The binder covered a patch of an LLM class flavin-dependent oxidoreductase from Flavobacterium sp., made up of an exposed strand, the loop leading into it and the end of a neighbouring helix. A 94-residue minibinder, it laid its first strand alongside the target's strand and its first helix across the adjoining surface. All structures and effects on binding described here were computed, not measured.

Target sequence: MVNVENARLYTLPKEKPLLFCAAVSLETARWAGEWADGLLTTHKPHHELEKLVQAFRSNGGAGKPIHLKVQLSYSRAKEEAEAGAYDQWRSNIFQGSVLGELPTVAHFDAAAQLVKPADMEEHVRISSSLVQHKNWIEQDLSLGIDRVILHNVNRNQKEFIEDFGAEVLPNLRFLNGNLLAIR

Starting binder sequence: GLEVMIVAPAPADDDDDDEEAEEYAIRYAVERARLARSVSPASPSLRVPVRIFMANGDSISFTLTLDSDDDDVSVDPDDGDDDLADRVRDLLRR

A model of the two together, with the target as the first chain:
Amino acid sequence: MVNVENARLYTLPKEKPLLFCAAVSLETARWAGEWADGLLTTHKPHHELEKLVQAFRSNGGAGKPIHLKVQLSYSRAKEEAEAGAYDQWRSNIFQGSVLGELPTVAHFDAAAQLVKPADMEEHVRISSSLVQHKNWIEQDLSLGIDRVILHNVNRNQKEFIEDFGAEVLPNLRFLNGNLLAIR
Amino acid sequence: GLEVMIVAPAPADDDDDDEEAEEYAIRYAVERARLARSVSPASPSLRVPVRIFMANGDSISFTLTLDSDDDDVSVDPDDGDDDLADRVRDLLRR
Repeated sequence: MVNVENARLYTLPKEKPLLFCAAVSLETARWAGEWADGLLTTHKPHHELEKLVQAFRSNGGAGKPIHLKVQLSYSRAKEEAEAGAYDQWRSNIFQGSVLGELPTVAHFDAAAQLVKPADMEEHVRISSSLVQHKNWIEQDLSLGIDRVILHNVNRNQKEFIEDFGAEVLPNLRFLNGNLLAIR
Repeated sequence: GLEVMIVAPAPADDDDDDEEAEEYAIRYAVERARLARSVSPASPSLRVPVRIFMANGDSISFTLTLDSDDDDVSVDPDDGDDDLADRVRDLLRR
């Protein structure tokens, strides 16, 4: 069968919209299985992501697409990958969880300085190694995730696009098709 | 928090169907929000922030509020976009 995208789309029925529920907790993911067409979530440690995927699938989500948003920092130089992510994410971690508890700007600045690079690992995948990023993505895909959306938070977007396009994406093992959205 | 993301399908015709695709996506979001409310275990009301991505690259955002005992759906603007909220409310009356 020949599928010419522009010509064939004129003769095909309109596709219905697909509604994705964005969920990061087991309870929300389980609930979403009953009413959403798909699940959107963010990366997390593999065993936690596996539990979230199973909660969705076990409650009506079996066979429905799952999309994963991944925040990463890549640069060819290790120091640049680390530095570019650290400043951007240090403030975000504290703004989301601490601002309501700090009475002054001085307390906010002091609390932001207490954020360590290891605390960022749960929120941003930081590495100058393309092999490491490939391995992380393959772990995600092993759960049957249908799309992984990569967001490089580092300023060096050209290196990211070139290097991932040359060395990561062509070498990924997939069970299904994929689509990457780069922000 | 709960957020609903919708990708509206491309229209069958090039230009005149963008409004129809938006209308369909909005009605679909409301239908799905009602279903989500009906299977929700505990809450007397449900807030559903909605974002719809259109084929032309635009997106729209609004929040639906569904109370447990009322078939009516409240529409609140995101970021103070009262015109969009009014358009959604007018659409749902049709």

Each trial was compared with the current lead, the best design up to that point, which was initially the starting binder.

The first trial made the change Ala36Gln in the binder's first helix, where alanine lay against the target's Trp31 and Trp35 and its backbone hydrogen-bonded to Trp31. Following this change, the target was predicted to be bound far worse than by the current lead. No reliable complex emerged, probably because glutamine was too long and polar to fit against the indole rings.

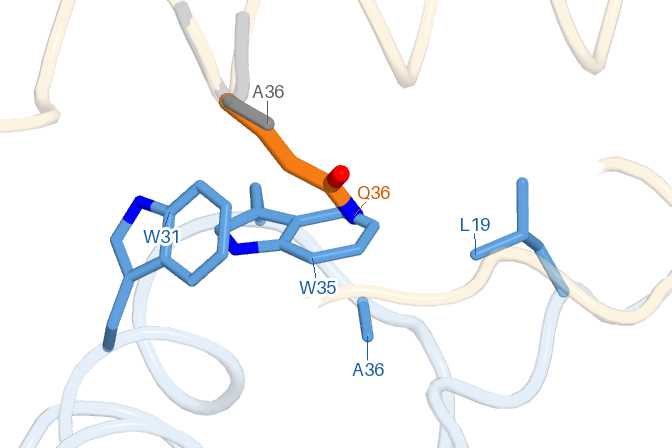
Ala36Gln is shown with target Leu19, Trp31 and Trp35, with the old side chain gray, the new one orange and target residues blue. Here and below, any dashes link polar atoms that lie close in one sampled model; the text counts only contacts that most of the models share.

Next, Glu3Gln and Leu46Glu were examined together. Glu3, in the binder's first strand, paired through its backbone with target Ala22, while Leu46, in the second strand, rested on target Trp31. Predicted binding was greatly diminished, and the binder could not be placed with confidence. A carboxylate would be a poor substitute for leucine against an aromatic ring, but neither change was tested alone.

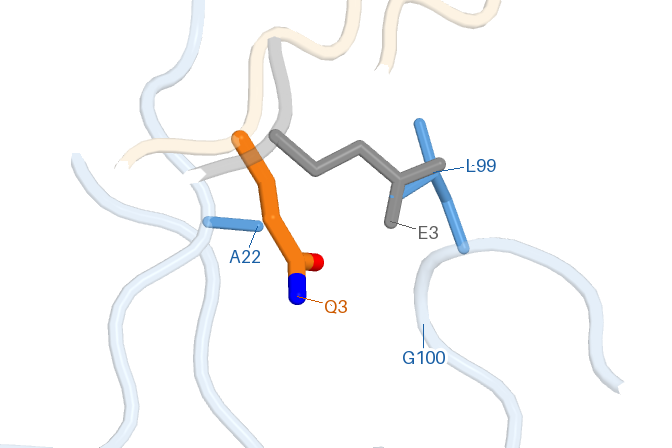
Glu3Gln is shown with target Ala22, Leu99 and Gly100.

The Arg32Met variant replaced a helix residue that lay on target Leu19, hydrogen-bonded to the backbone of target Trp35 and formed a salt bridge with target Asp37. Its computed binding was judged far worse than the current lead's. The binding mode became uncertain. Methionine could imitate arginine's nonpolar stem, so the missing guanidinium group was the likely cause.

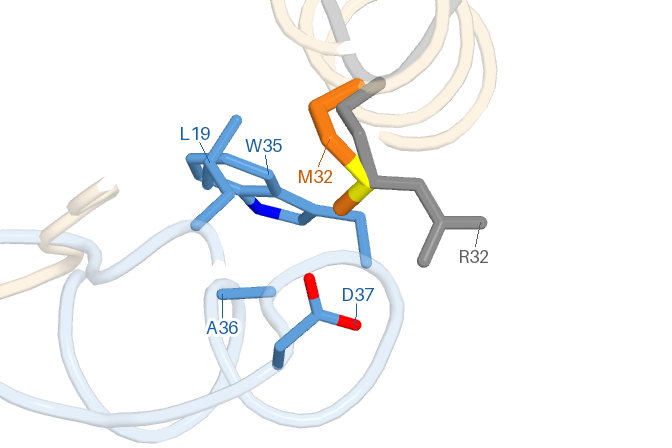
Arg32Met is shown with target Leu19, Trp35 and Asp37.

Another trial combined Asp17Asn, in a binder loop with no persistent target contact, and Tyr28Trp, in the first helix. The tyrosine sat on target Pro17 and Leu19 and hydrogen-bonded to target Asp37. The modelled complex was likely much looser than with the current lead. Asn17 stayed clear of the target. Trp28 kept Pro17 and the bond to Asp37, reached target Lys16 and bonded to the Pro17 backbone, but left Leu19. The binder shifted, and its Pro9 lost target Glu15 and Lys16, suggesting that the larger ring fitted only by displacing other contacts.

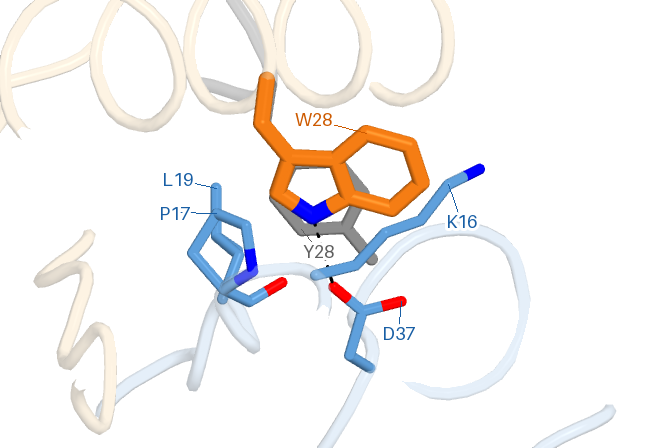
Tyr28Trp is shown with target Lys16, Pro17, Leu19 and Asp37.

Tyr24Phe and Ala29Tyr altered the same helix, where Tyr24 leaned on target Lys16 and Pro17 and Ala29 only grazed target Leu19. Against the current lead, the pair was predicted to leave a much poorer binder. No dependable arrangement was found. Crowding by the new tyrosine seemed plausible, although the loss of the Tyr24 hydroxyl could not be excluded.

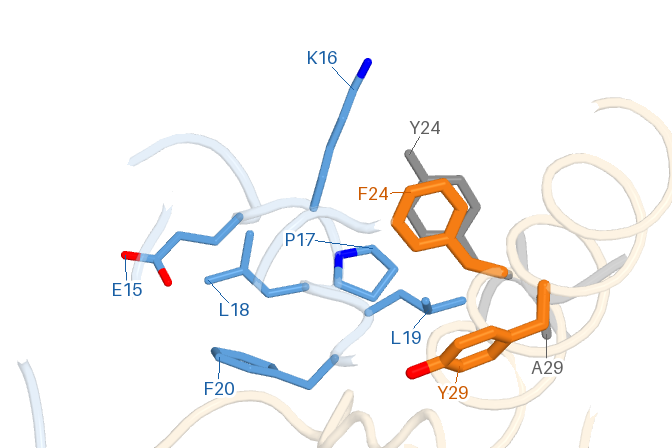
Tyr24Phe and Ala29Tyr are shown with target Glu15 through Phe20.

With Ala25Trp engineered into the helix, at a position that just brushed target Pro17, the target was expected to find the binder a far looser partner. The variant had no well-defined position on the target. Alanine's slight contact had apparently not meant that there was room for an indole.

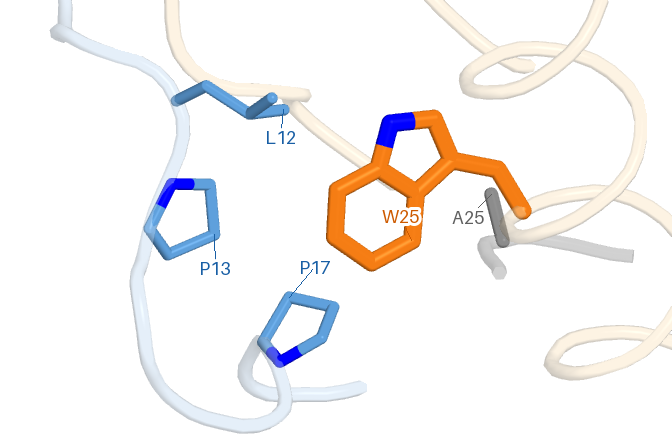
Ala25Trp is shown with target Leu12, Pro13 and Pro17.

Further along the helix, Leu35Arg replaced a leucine that lay against target Trp35. Following this change, the target was predicted to be bound worse than by the current lead. Arginine still touched the tryptophan, but the binder moved and its Pro9 lost target Lys16. A compact nonpolar side chain probably matched the ring better than a long, charged one.

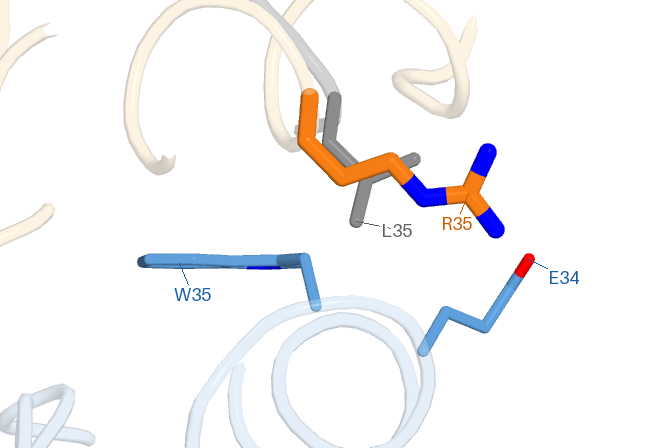
Leu35Arg is shown with target Glu34 and Trp35.

Tyr28Trp was then examined alone, again removing the binder tyrosine that spanned target Pro17, Leu19 and Asp37. Computed binding was sharply diminished, and this time no trustworthy complex was obtained. The tryptophan was thus sufficient for a large loss without Asp17Asn, presumably because its shape did not suit the site.

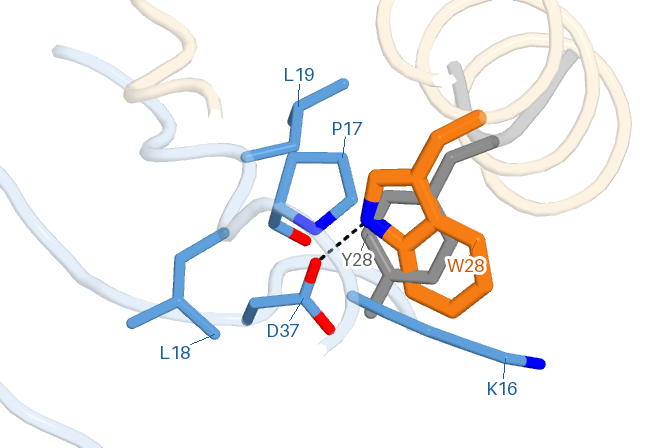
Tyr28Trp is shown with target Lys16, Pro17, Leu18, Leu19 and Asp37.

The Arg32Leu variant revisited the binder arginine that touched target Leu19, the Trp35 backbone and Asp37. Its predicted binding was judged far worse than the current lead's. As with methionine, the placement was unreliable. Both nonpolar replacements pointed to a need for a hydrogen-bond donor here, in addition to hydrophobic contact.

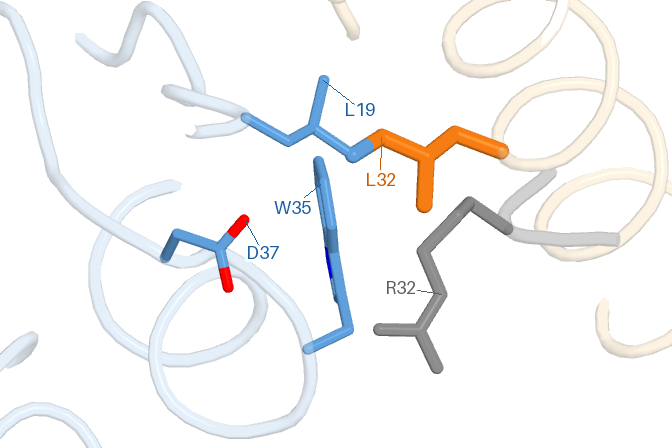
Arg32Leu is shown with target Leu19, Trp35 and Asp37.

Asp17Glu, in the binder loop that made no lasting contact, was paired with Leu35Phe, at the helix position resting on target Trp35. The modelled complex was likely looser than with the current lead, which remained the starting binder. Glu17 did not engage the target. Phe35 still met Trp35, but the binder shifted and its Arg32 lost the salt bridge to target Asp37. The rigid ring may have forced this movement, though its effect was not isolated.

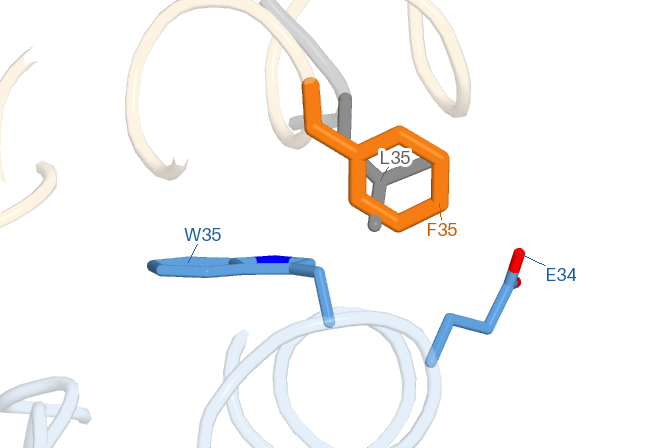
Leu35Phe is shown with target Glu34 and Trp35.

Ala8Leu and Ala10Pro altered the binder's first strand and the loop after it, where the alanines lightly touched target Pro17 and Lys14, respectively. Against the current lead, these changes were predicted to make a better binder, and both were carried forward. Leu8 only skimmed Pro17, and Pro10 had no stable contact. The binder settled differently, its Glu3 packing against target Ala22 and its Pro9 leaving target Lys16 and Pro17. The new side chains' contacts did not explain the gain, and neither change could be credited alone.

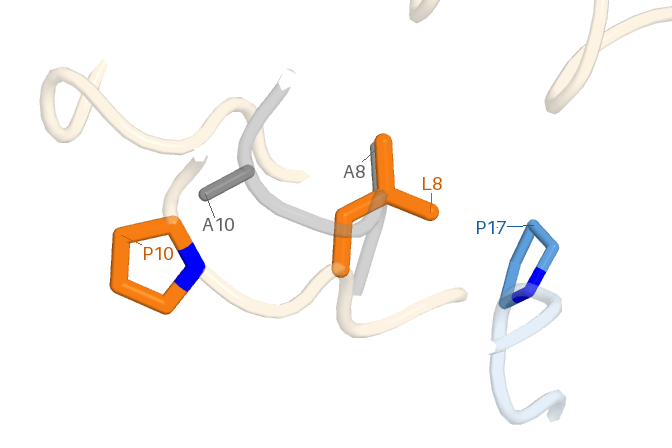
Ala8Leu and Ala10Pro are shown with target Pro17.

In this new lead, the binder's Tyr28 touched target Lys16, Pro17 and Leu19 and hydrogen-bonded to target Asp37. With Tyr28Ala engineered in, the target was expected to find the binder a looser partner. Alanine retained only Leu19, the binder shifted, and its Glu3 no longer packed on target Ala22. Taken with the tryptophan variants, this suggested that tyrosine had the appropriate size and a well-placed hydroxyl.

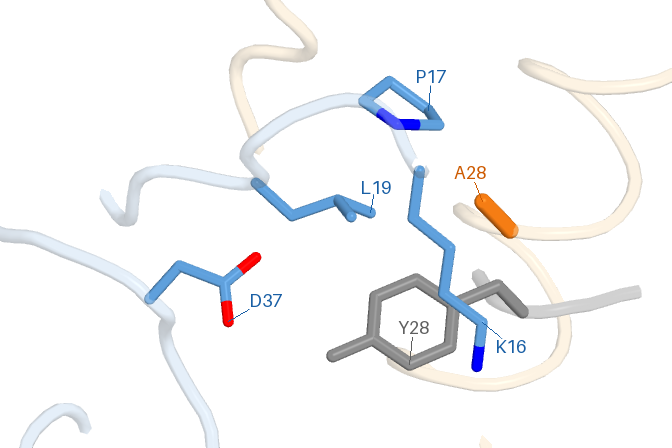
Tyr28Ala is shown with target Lys16, Pro17, Leu19 and Asp37.

Leu35Arg, at the binder's contact with target Trp35, was next combined with Asp86Ala, in the second helix and without regular target contact. Following these changes, the target was predicted to be bound far worse than by the current lead. Arg35 remained on Trp35, and Ala86 made no consistent contact. The direction agreed with the earlier arginine trial, but the contacts did not account for the larger loss, which could have reflected Asp86Ala or the different lead.

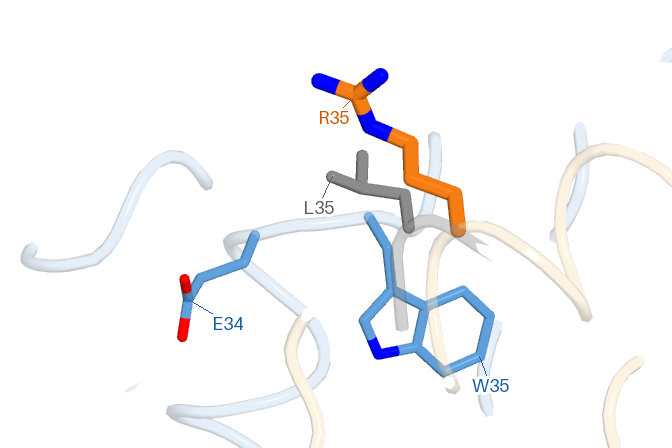
Leu35Arg is shown with target Glu34 and Trp35.

Ala25Trp was also examined in the current lead, where the binder's alanine still lay at the fringe of target Pro17. Predicted binding was severely diminished. Once more no credible complex formed, strengthening the inference that this helix position lacked space for a large ring.

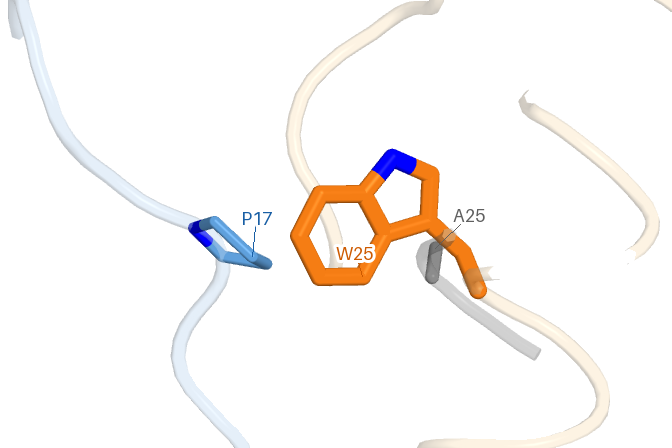
Ala25Trp is shown with target Pro17.

The Val4Glu variant changed a residue in the binder's first strand. This valine had packed on target Leu19 and Trp35 in the starting design, but in the current lead it only brushed target Phe20. The variant's computed binding was judged better, and it became the current lead. Glu4 paired through its backbone with target Ala22, and the binder's Pro10 came to rest on target Lys16. No salt bridge appeared. Glutamate, poorly suited to the hydrophobic site valine once occupied, may instead have favored a strand alignment that left that site to the binder's Met5.

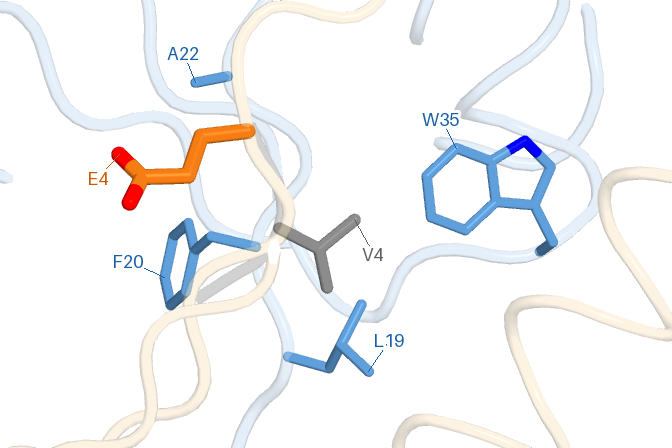
Val4Glu is shown with target Leu19, Phe20, Ala22 and Trp35.

Glu4Met then replaced that glutamate, whose backbone was bonded to target Ala22. The modelled complex was likely looser than with the current lead. Met4 took the site on target Leu19 and Trp35, and the strand slid. As in the starting design, the binder's Met5 paired with target Phe20 and touched target Leu40, while its Ile6 lay on Leu19. Met5 left Leu19, the binder's Gly1 lost its bond to target Thr28, and its Glu3 stopped packing on Ala22. A hydrophobic side chain here seemed to draw the strand toward its earlier, less favorable alignment.

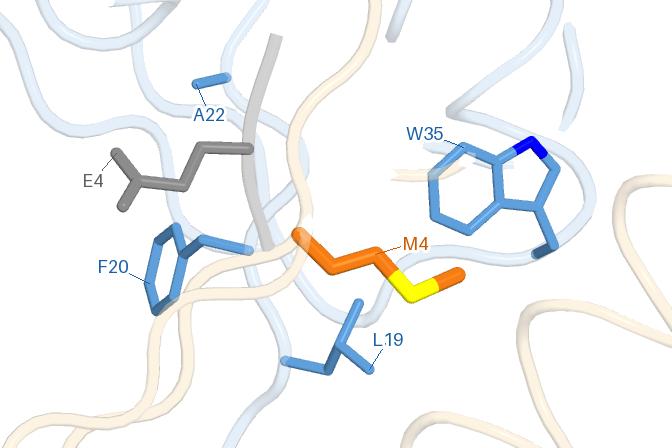
Glu4Met is shown with target Leu19, Phe20, Ala22 and Trp35.

Ile6Phe altered a binder strand residue that shared backbone hydrogen bonding with target Phe20. Against the current lead, it was predicted to leave a poorer binder. Phe6 kept that pairing and added contacts with target Ala22 and Leu40, while the binder's Tyr28 gained target Lys16. These additions did not explain the loss, although isoleucine's branched side chain may simply have suited the strand better.

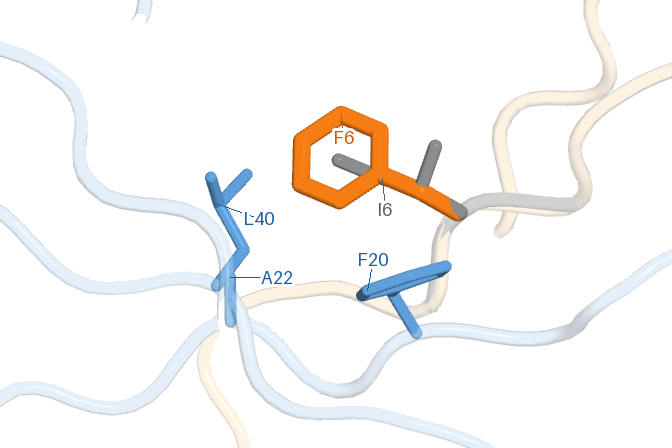
Ile6Phe is shown with target Phe20, Ala22 and Leu40.

With Ala29Ser engineered into the helix, where alanine made glancing contact with target Leu19, the target was expected to find the binder an essentially unchanged partner. The current lead was retained. Serine touched Leu19 just as lightly, and was probably tolerated because it added little bulk.

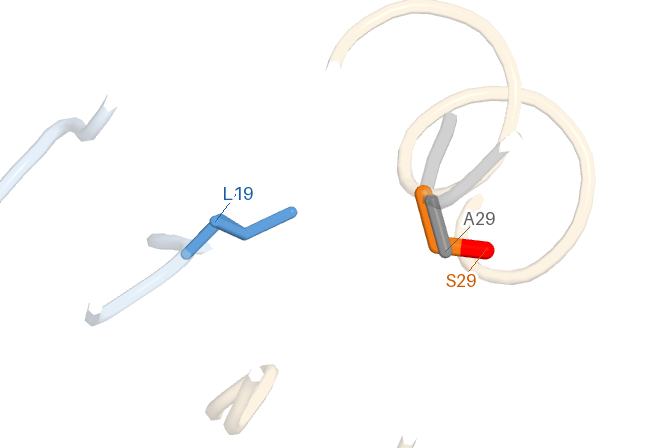
Ala29Ser is shown with target Leu19.

The best design overall carried Val4Glu, Ala8Leu and Ala10Pro. It was predicted to bind far better than the starting binder, and its interface was modelled with confidence.

Final binder sequence: GLEEMIVLPPPADDDDDDEEAEEYAIRYAVERARLARSVSPASPSLRVPVRIFMANGDSISFTLTLDSDDDDVSVDPDDGDDDLADRVRDLLRR

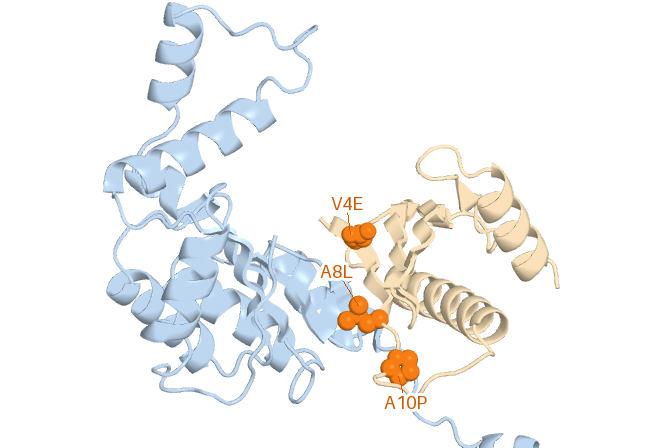
The final complex is shown with the target pale blue, the binder pale orange and the side chains that differ from the start as orange spheres.

For this target, the predictions favored a binder strand whose Glu3, Glu4, Ile6 and Leu8 paired through the backbone with target Ala22, Phe20 and Leu18. This alignment placed the binder's Met5 on target Leu19 and Trp35, Val7 on target Pro17 and Leu19, Leu8 on target Phe20, and Pro10 on target Glu15 through Pro17. Glutamate was preferred to valine or methionine at binder position 4, and isoleucine to phenylalanine at position 6.

On the binder's helix, the predictions favored tyrosine at position 28, to cover target Pro17 and Leu19 and bond to target Asp37. They favored arginine at position 32, which still reached the target's Trp35 backbone in the best design, although its salt bridge was absent. Target Trp31 and Trp35 were covered by nonpolar binder side chains, notably Leu2, Leu35, Ala36 and Leu46. Binder positions 25 and 36, and probably 29, were best kept small. The changes to avoid were added bulk at those positions, tryptophan or alanine at 28, nonpolar replacements at 32 and, by inference, new charges against the target's tryptophans.